The binder covers two regions of its target, a DUF433 domain-containing protein from Cyanobacteriota. One is a patch near the N-terminus, where an arginine-bearing loop lies beside acidic helix residues. The other runs along the helices of the C-terminal half and the loop between them, mixing nonpolar side chains with lysines and arginines.

Target sequence: MTLASNEQTAIIRTERGLTIAGTRITLYDVMDYVTAQYPPKFIQGLFDLTEEQINTALAYIEAHRADVEAEYQQVLKEAEELRQYYEEQNRERVARIAAQPPKPGSEAAWEKLRVAKAKRESKV

The starting design is a minibinder of 76 residues in four helices: MAFLRRLYATDGGDRDSGLEILEYIEEVVDLDNELLREVVELYASAVRDDADPDDIAYYGYLLRQAMEEVARSRAR

This is the structural model for those sequences.
């Protein structure tokens, strides 16, 4: 009766690939941060996962590292191909958008973005 | 990044893609960040109001820029 928690924290395969049961978060989403060397607590907080969920995901990744890494690399490759396709198909639209002055109502958002970029790019 | 690549679909200004992206953002992204919250609201408004594709793509571009900035800041 109380063993359902093992089933609820399982890693399952969906159409999106290896997925944390009960969520839409894939192991490839987690791999983005594992490969960038983020600590588990950061990843847990980012995706709003329980401690059991992140620990199960990380344990699965390490126990099946070769297979998870191979699938992750294929996901990245397909994503880059798709990114290039959208970039090529929408290059002119994106160029127009990037050249526009801020639309009314969006000025504050663009300013906050500019400030955040300047702060990140400051050499500290 | 696997997550951020979904945002390139915003370039087409498609409403159905926008609804999927918003659903994902509500489940995956911690909106504690003021910039993200504001930008998500702008994008959601355009998608929800069934704005023309150029307007949806505009706010989608802004959303993508903001999400990328936050991701780079957290990587440090």
């Amino acid at each position: 009766m109380t063993l359902a928690s093992n089933e609820q924290t399982a890693i399952i395969r969906t159409e999106r690939g290896l997925t944390i049961a009960g969520t839409r978060i894939t192991l490839y989403d987690v791999m983005d941060y594992v490969t960038a060397q983020y600590p588990p607590k950061f990843i847990q907080g980012l995706f709003d996962l329980t401690e059991e969920q992140i620990n199960t995901a990380l344990a699965y990744i390490e126990a099946h590292r070769a297979d998870v890494e191979a699938e992750y690399q294929q996901v990245l490759k397909e994503a880059e191909e798709l990114r290039q396709y959208y970039e090529e198909q929408n290059r002119e639209r994106v160029a127009r958008i990037a050249a526009q002055p801020p639309k009314p109502g969006s000025e504050a958002a663009w300013e906050k973005l500019r400030v955040a970029k300047a702060k990140r790019e400051s050499k500290v | 990044m696997a997550f951020l690549r979904r945002l390139y679909a915003t370039d087409g200004g498609d409403r159905d893609s926008g609804l999927e992206i918003l659903e994902y953002i509500e489940e995956v992204v911690d909106l504690d960040n003021e910039l993200l919250r504001e930008v998500v609201e702008l994008y959601a408004s355009a998608v929800r109001d069934d704005a023309d594709p150029d307007d949806i793509a505009y706010y989608g571009y802004l959303l993508r820029q903001a999400m990328e900035e936050v991701a780079r800041s957290r990587a440090r």

All structures and outcomes described here are computed, and none is measured in an assay. Each variant is built on, and compared with, the best design so far, called the parent.

Following the R72Y swap, predicted binding to the target is essentially unaltered. Arg72, in binder helix 4, lies against the like-charged target Arg120, and tyrosine keeps that contact without the charge. Any repulsion between the two arginines appears to cost little, and the starting design remains the parent.

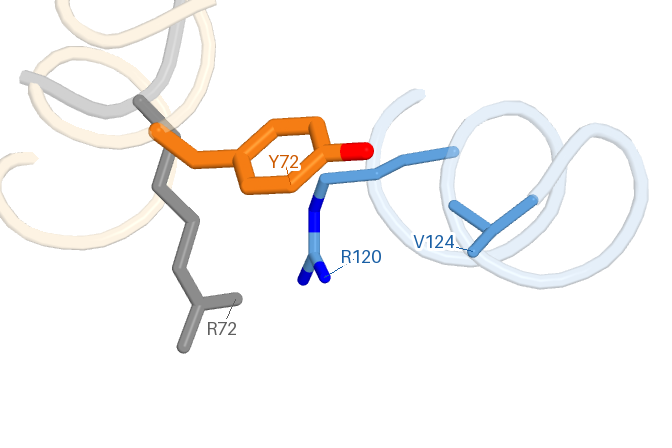
The R72Y swap beside target Arg120 and Val124, with the old side chain in gray, the new one in orange and target residues in blue. Dashes in these pictures mark polar contacts in a single prediction; the text counts only contacts that most of the models share.

The Y24D/R76Q variant outperforms the parent in predicted binding. In binder helix 2, Tyr24 only grazes target Arg16, Arg24 and Asp29, whereas aspartate rests against target Arg24 and forms a salt bridge with it. At the binder's C-terminus, glutamine gives up the faint contact of Arg76 with target Tyr38. Binder Glu23 loses its hold on target Arg24, while binder Arg5 gains a salt bridge with target Asp32. A carboxylate facing the basic loop is a plausible source of the gain, although neither swap is tested alone. Both are carried forward.

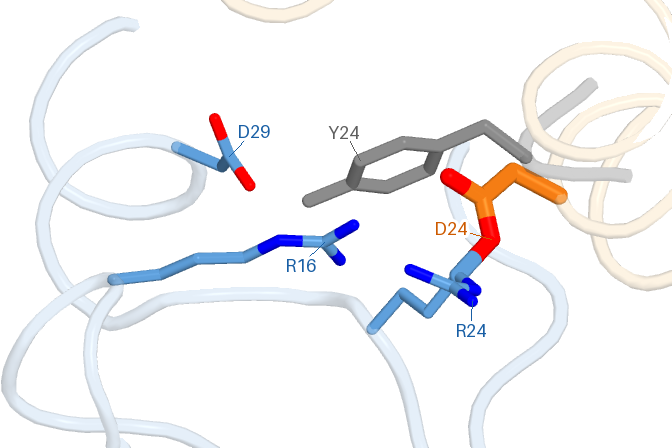
The Y24D swap with target Arg16, Arg24 and Asp29.

Against the target, the Y58Q form is predicted to perform far worse than the parent. Tyr58, in binder helix 4, nestles among target Ile97, Gln100, Lys103 and Trp110, and hydrogen-bonds to Ser106, Trp110 and the Lys103 backbone. The glutamine variant cannot be placed reliably on the target, so its contacts are unknown. Glutamine can form hydrogen bonds, but it probably cannot replace the broad ring that fills this site. Tyr58 stays.

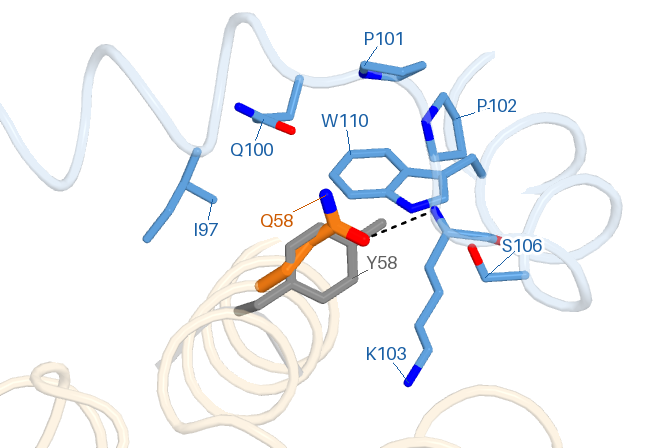
The Y58Q swap among target residues including Ile97, Gln100, Lys103, Ser106 and Trp110.

With S73Q, modelled binding is about the same as the parent's. Ser73, late in binder helix 4, hardly reaches target Arg120. The longer glutamine lies against it and hydrogen-bonds to the backbone of target Ala116. Among other shifts, binder Glu23 regains its salt bridge with target Arg24 and binder Arg5 loses its bridge with target Asp32. These exchanges bring no net benefit, and the swap is not kept.

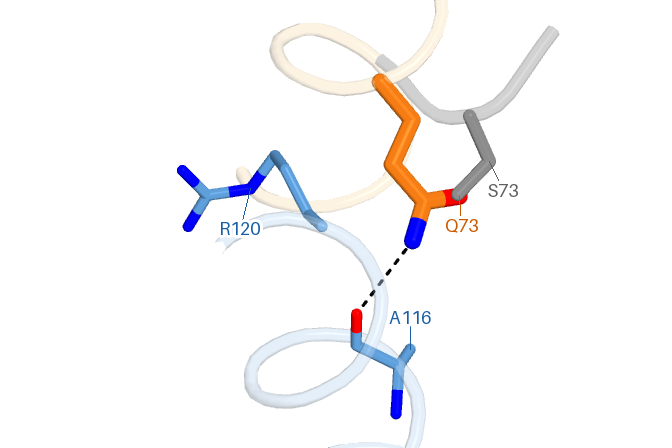
The S73Q swap with target Ala116 and Arg120.

The S73E variant parallels the parent in predicted binding. A glutamate might be expected to pair with target Arg120, but it only brushes that residue and Ala116, adding little to the marginal contact made by serine. The binder keeps Ser73.

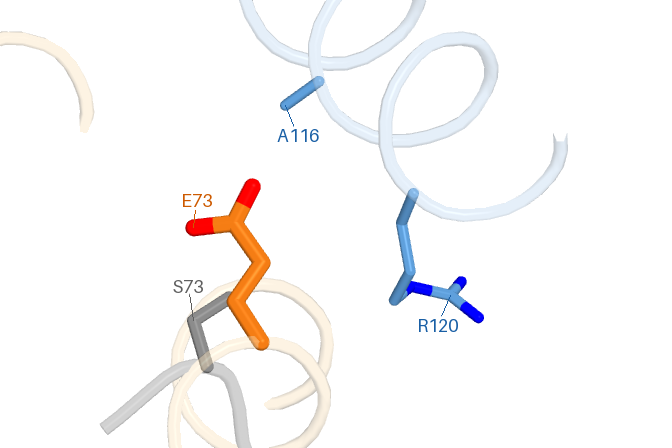
The S73E swap with target Ala116 and Arg120.

The E34D form is computed to perform on a par with the parent. In the parent, Glu34 of binder helix 3 makes only glancing contact with target Lys112, and the shorter aspartate does likewise with the same charge. The position seems peripheral, and Glu34 is retained.

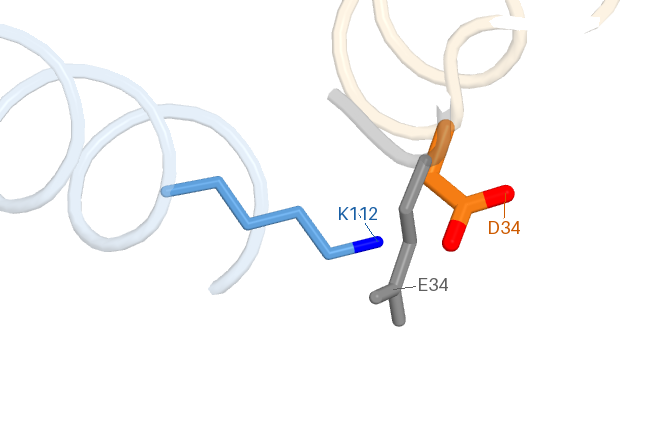
The E34D swap near target Lys112.

Following L62W, predicted binding is reduced. Leu62, in binder helix 4, sits against target Trp110, and tryptophan extends this contact to target Leu113. The neighbouring binder Tyr61, however, loses its own contact with Trp110, while the distant binder Glu23 recovers its salt bridge with target Arg24. The bulky indole may disturb the fit around Trp110 by more than its added surface repays. Leu62 stays.

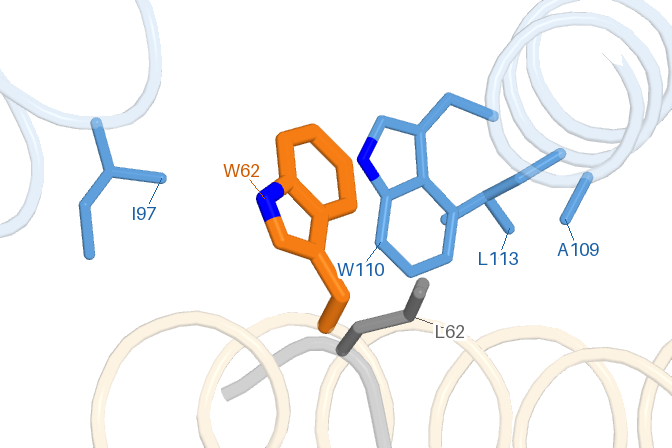
The L62W swap with target Ile97, Ala109, Trp110 and Leu113.

The R5H/E69Q variant matches the parent in modelled binding. In binder helix 1, histidine trades the salt bridge between Arg5 and target Asp32 for packing against target Ala79 and Arg83. In binder helix 4, Gln69 preserves the glutamate's contacts with target Leu113, Ala116, Lys117 and Arg120, replacing the salt bridge to Arg120 with hydrogen bonds to that residue and the Ala116 backbone. The new contacts may compensate for the lost charge pairs, or the swaps may offset each other. Neither is adopted.

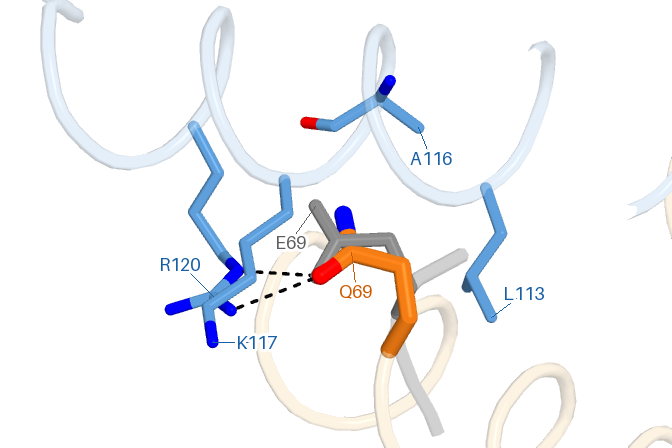
The E69Q swap with target Leu113, Ala116, Lys117 and Arg120.

Against the target, the G12P form is predicted to perform far better than the parent. Gly12, in the loop after binder helix 1, scarcely meets target Asn90 and Arg93, whereas proline rests against Asn90. The preceding helix also gains packing, with binder Arg5 reaching target Leu76 and binder Ala9 meeting target Ala79 and Leu82, although binder Tyr58 loses its hydrogen bond to target Ser106. Proline restricts a backbone that glycine leaves flexible, which may help seat helix 1 along the target. This variant becomes the parent.

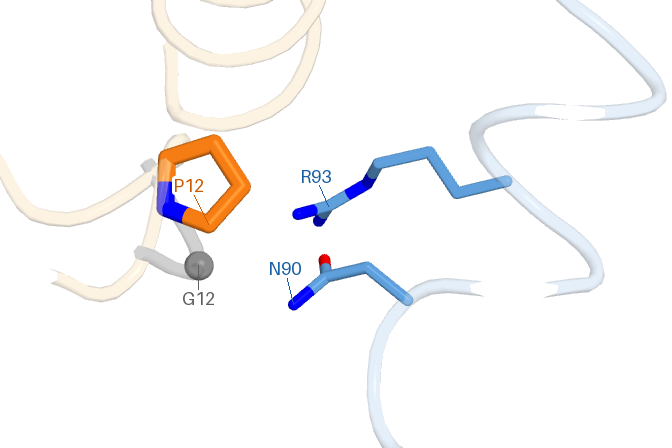
The G12P swap with target Asn90 and Arg93, the old binder superimposed on the new pose.

After V28M, computed binding is enhanced. Val28, in binder helix 2, makes only slight contact with target Ile25, and the longer, flexible methionine packs against it. Nearby, binder Arg5 gains a salt bridge with target Asp29, and hydrogen bonds form from the binder Ala2 backbone to target Asp32 and from binder Arg6 to the target Arg24 backbone. Binder Ala9 loses contact with target Ala79. Better nonpolar reach probably steadies the binder on this largely charged patch, and Met28 is carried forward.

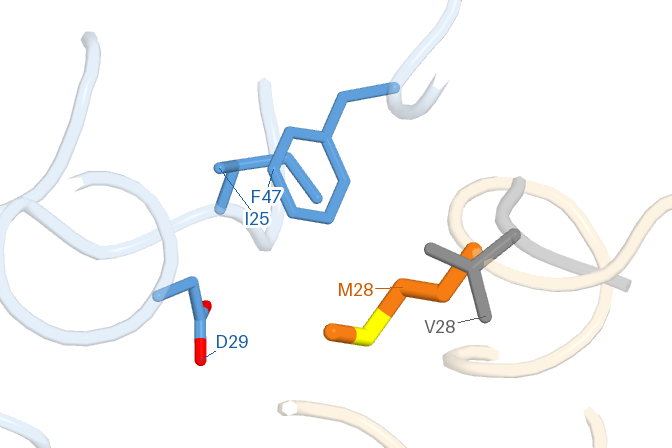
The V28M swap with target Ile25, Asp29 and Phe47.

The A9S variant underperforms the parent by a wide margin in predicted binding. The methyl group of Ala9, in binder helix 1, lies against target Leu82, and no dependable arrangement of the complex emerges with serine. Because the change in size is small, a likely cause is a polar hydroxyl placed against a nonpolar surface. The swap is rejected.

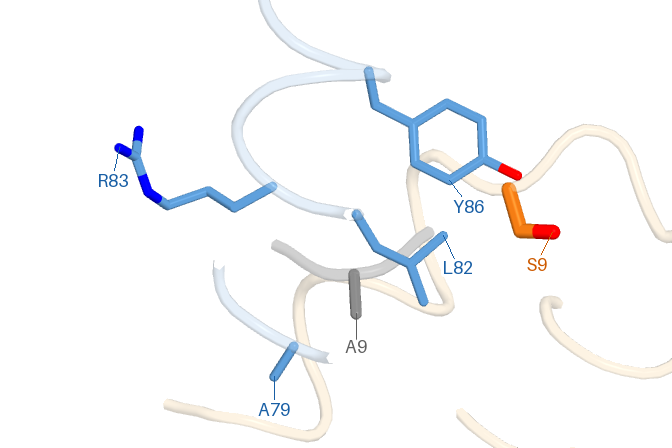
The A9S swap with target Ala79, Leu82, Arg83 and Tyr86, the variant superimposed on the parent's pose.

The A9E/E34M form is modelled to perform worse than the parent. Binder Glu9 still contacts target Leu82, and binder Met34 remains as marginal to target Lys112 as the glutamate it replaces. Contacts around helix 1 rearrange, however: binder Arg5 leaves target Asp29 and Asp32 to pair with Glu78, binder Ala2 loses target Asp29, and binder Tyr8 and Pro12 gain target Leu82 and Tyr86, respectively. Together with A9S, this suggests that polar groups suit binder position 9 poorly, though E34M may contribute. The contacts do not explain why the serine variant suffers more. The parent is unchanged.

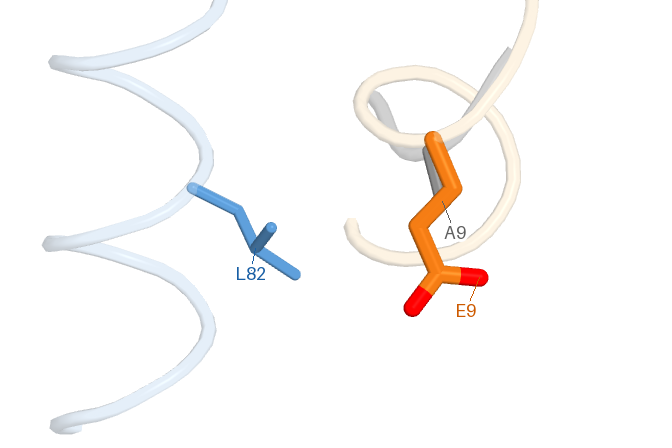
The A9E swap with target Leu82, the old binder superimposed on the new pose.

Following E38Q, predicted binding is effectively unchanged. Glu38, in binder helix 3, lies along target Lys112 and forms a salt bridge with it, while glutamine keeps only the packing. That charge pair appears dispensable, but removing it gains nothing, so Glu38 stays.

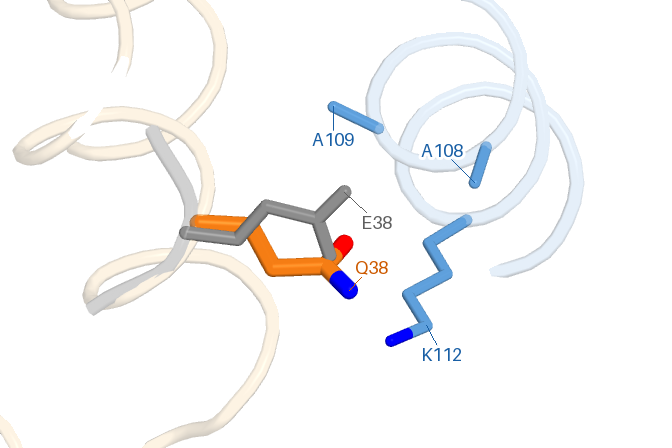
The E38Q swap with target Ala108, Ala109 and Lys112.

The Q76M variant's computed binding parallels that of the parent. Neither glutamine nor methionine makes a lasting target contact from the binder's last position, which probably explains the indifference. Gln76 is retained.

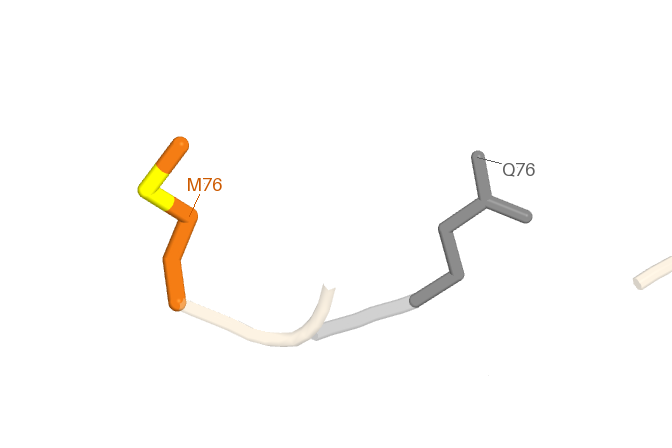
The Q76M swap, with the old binder superimposed on the new pose and no target residue close enough to draw.

Against the target, the E38D form is expected to perform on a par with the parent. Aspartate keeps the salt bridge with target Lys112 but loses the packing of binder Glu38, the converse of E38Q. Either interaction can apparently be spared while the other remains. The swap is not carried forward.

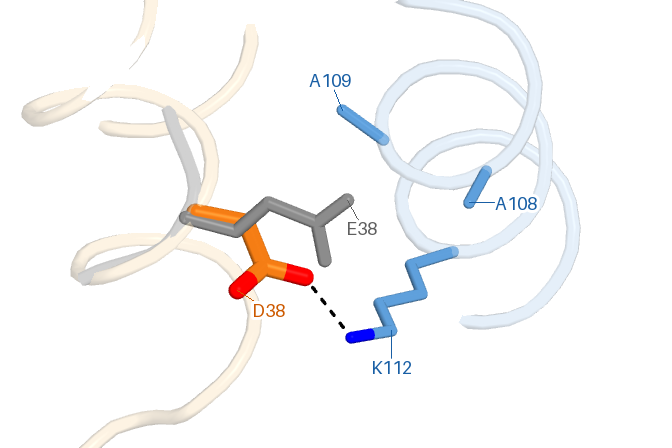
The E38D swap with target Ala108, Ala109 and Lys112.

With E27D, modelled binding stays about level. Glu27, in binder helix 2, rests on target Thr23 and Arg24 and hydrogen-bonds to the Arg24 backbone. Aspartate preserves that bond and shifts its packing to target Ile25, so the loop seems to accept either length of acid. The parent keeps Glu27.

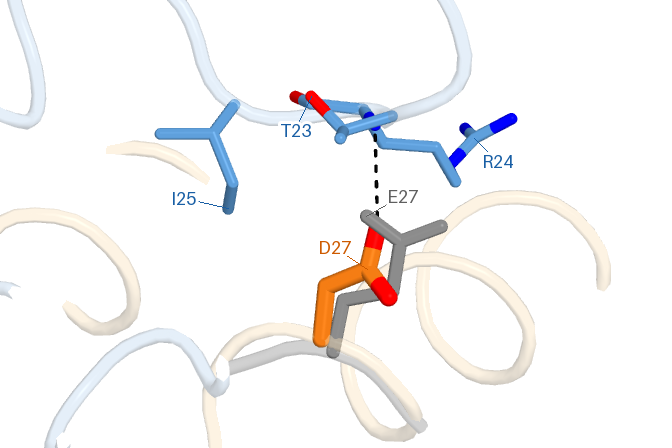
The E27D swap with target Thr23, Arg24 and Ile25.

The D24Y/L62F variant underperforms the parent in predicted binding. Binder Asp24 forms salt bridges with target Arg16 and Arg24, whereas tyrosine only skims target Arg24, Asp29 and Phe47. Binder Phe62 adds target Ala109 and Leu113 to the leucine's contact with Trp110, and binder Tyr59 loses target Ser106. The loss is consistent with both the earlier gain from Y24D/R76Q and the cost of a large ring in L62W, so it cannot be assigned to one swap. Neither is kept.

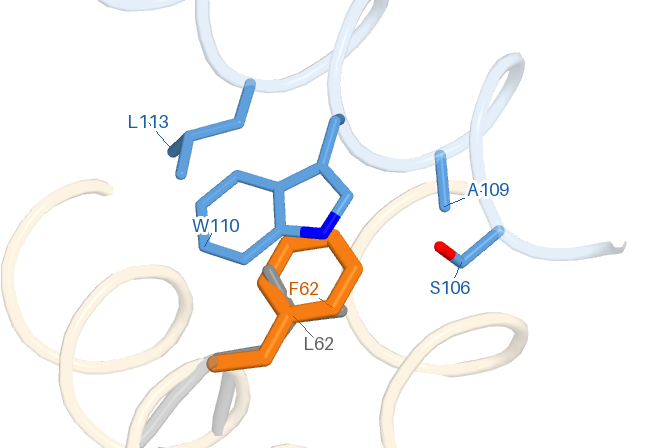
The L62F swap with target Ser106, Ala109, Trp110 and Leu113.

The best design overall carries Y24D, R76Q, G12P and V28M, and is predicted to bind far better than the starting design, through a confidently modelled interface.

Its sequence is: MAFLRRLYATDPGDRDSGLEILEDIEEMVDLDNELLREVVELYASAVRDDADPDDIAYYGYLLRQAMEEVARSRAQ

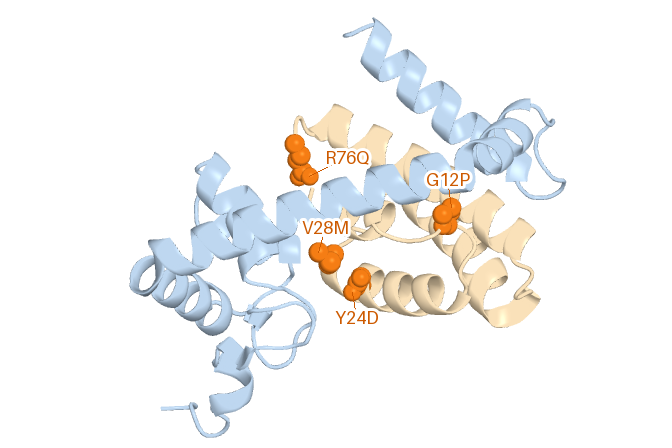
The whole final complex, with the target in pale blue, the binder in pale orange and side chains that differ from the start as orange spheres.

The predictions favor a binder that engages both regions of this target. On the C-terminal helices, they favor tyrosine at binder position 58, packed and hydrogen-bonded beside target Lys103 and Trp110, with leucine at position 62. They also favor a small nonpolar alanine at binder position 9, facing target Leu82, and proline at position 12 in the following loop. On the N-terminal patch, methionine is preferred to valine at binder position 28, against target Ile25. Aspartate at binder position 24 probably suits target Arg16 and Arg24, although that evidence comes only from paired swaps.

Binder positions 27, 38, 72, 73 and 76 tolerate the swaps tried, as does position 34 with aspartate, and none of these single swaps improves predicted binding. The changes the predictions disfavor are removing the ring at position 58, introducing a polar side chain at position 9 and placing a bulky aromatic at position 62, even where it touches more of the target.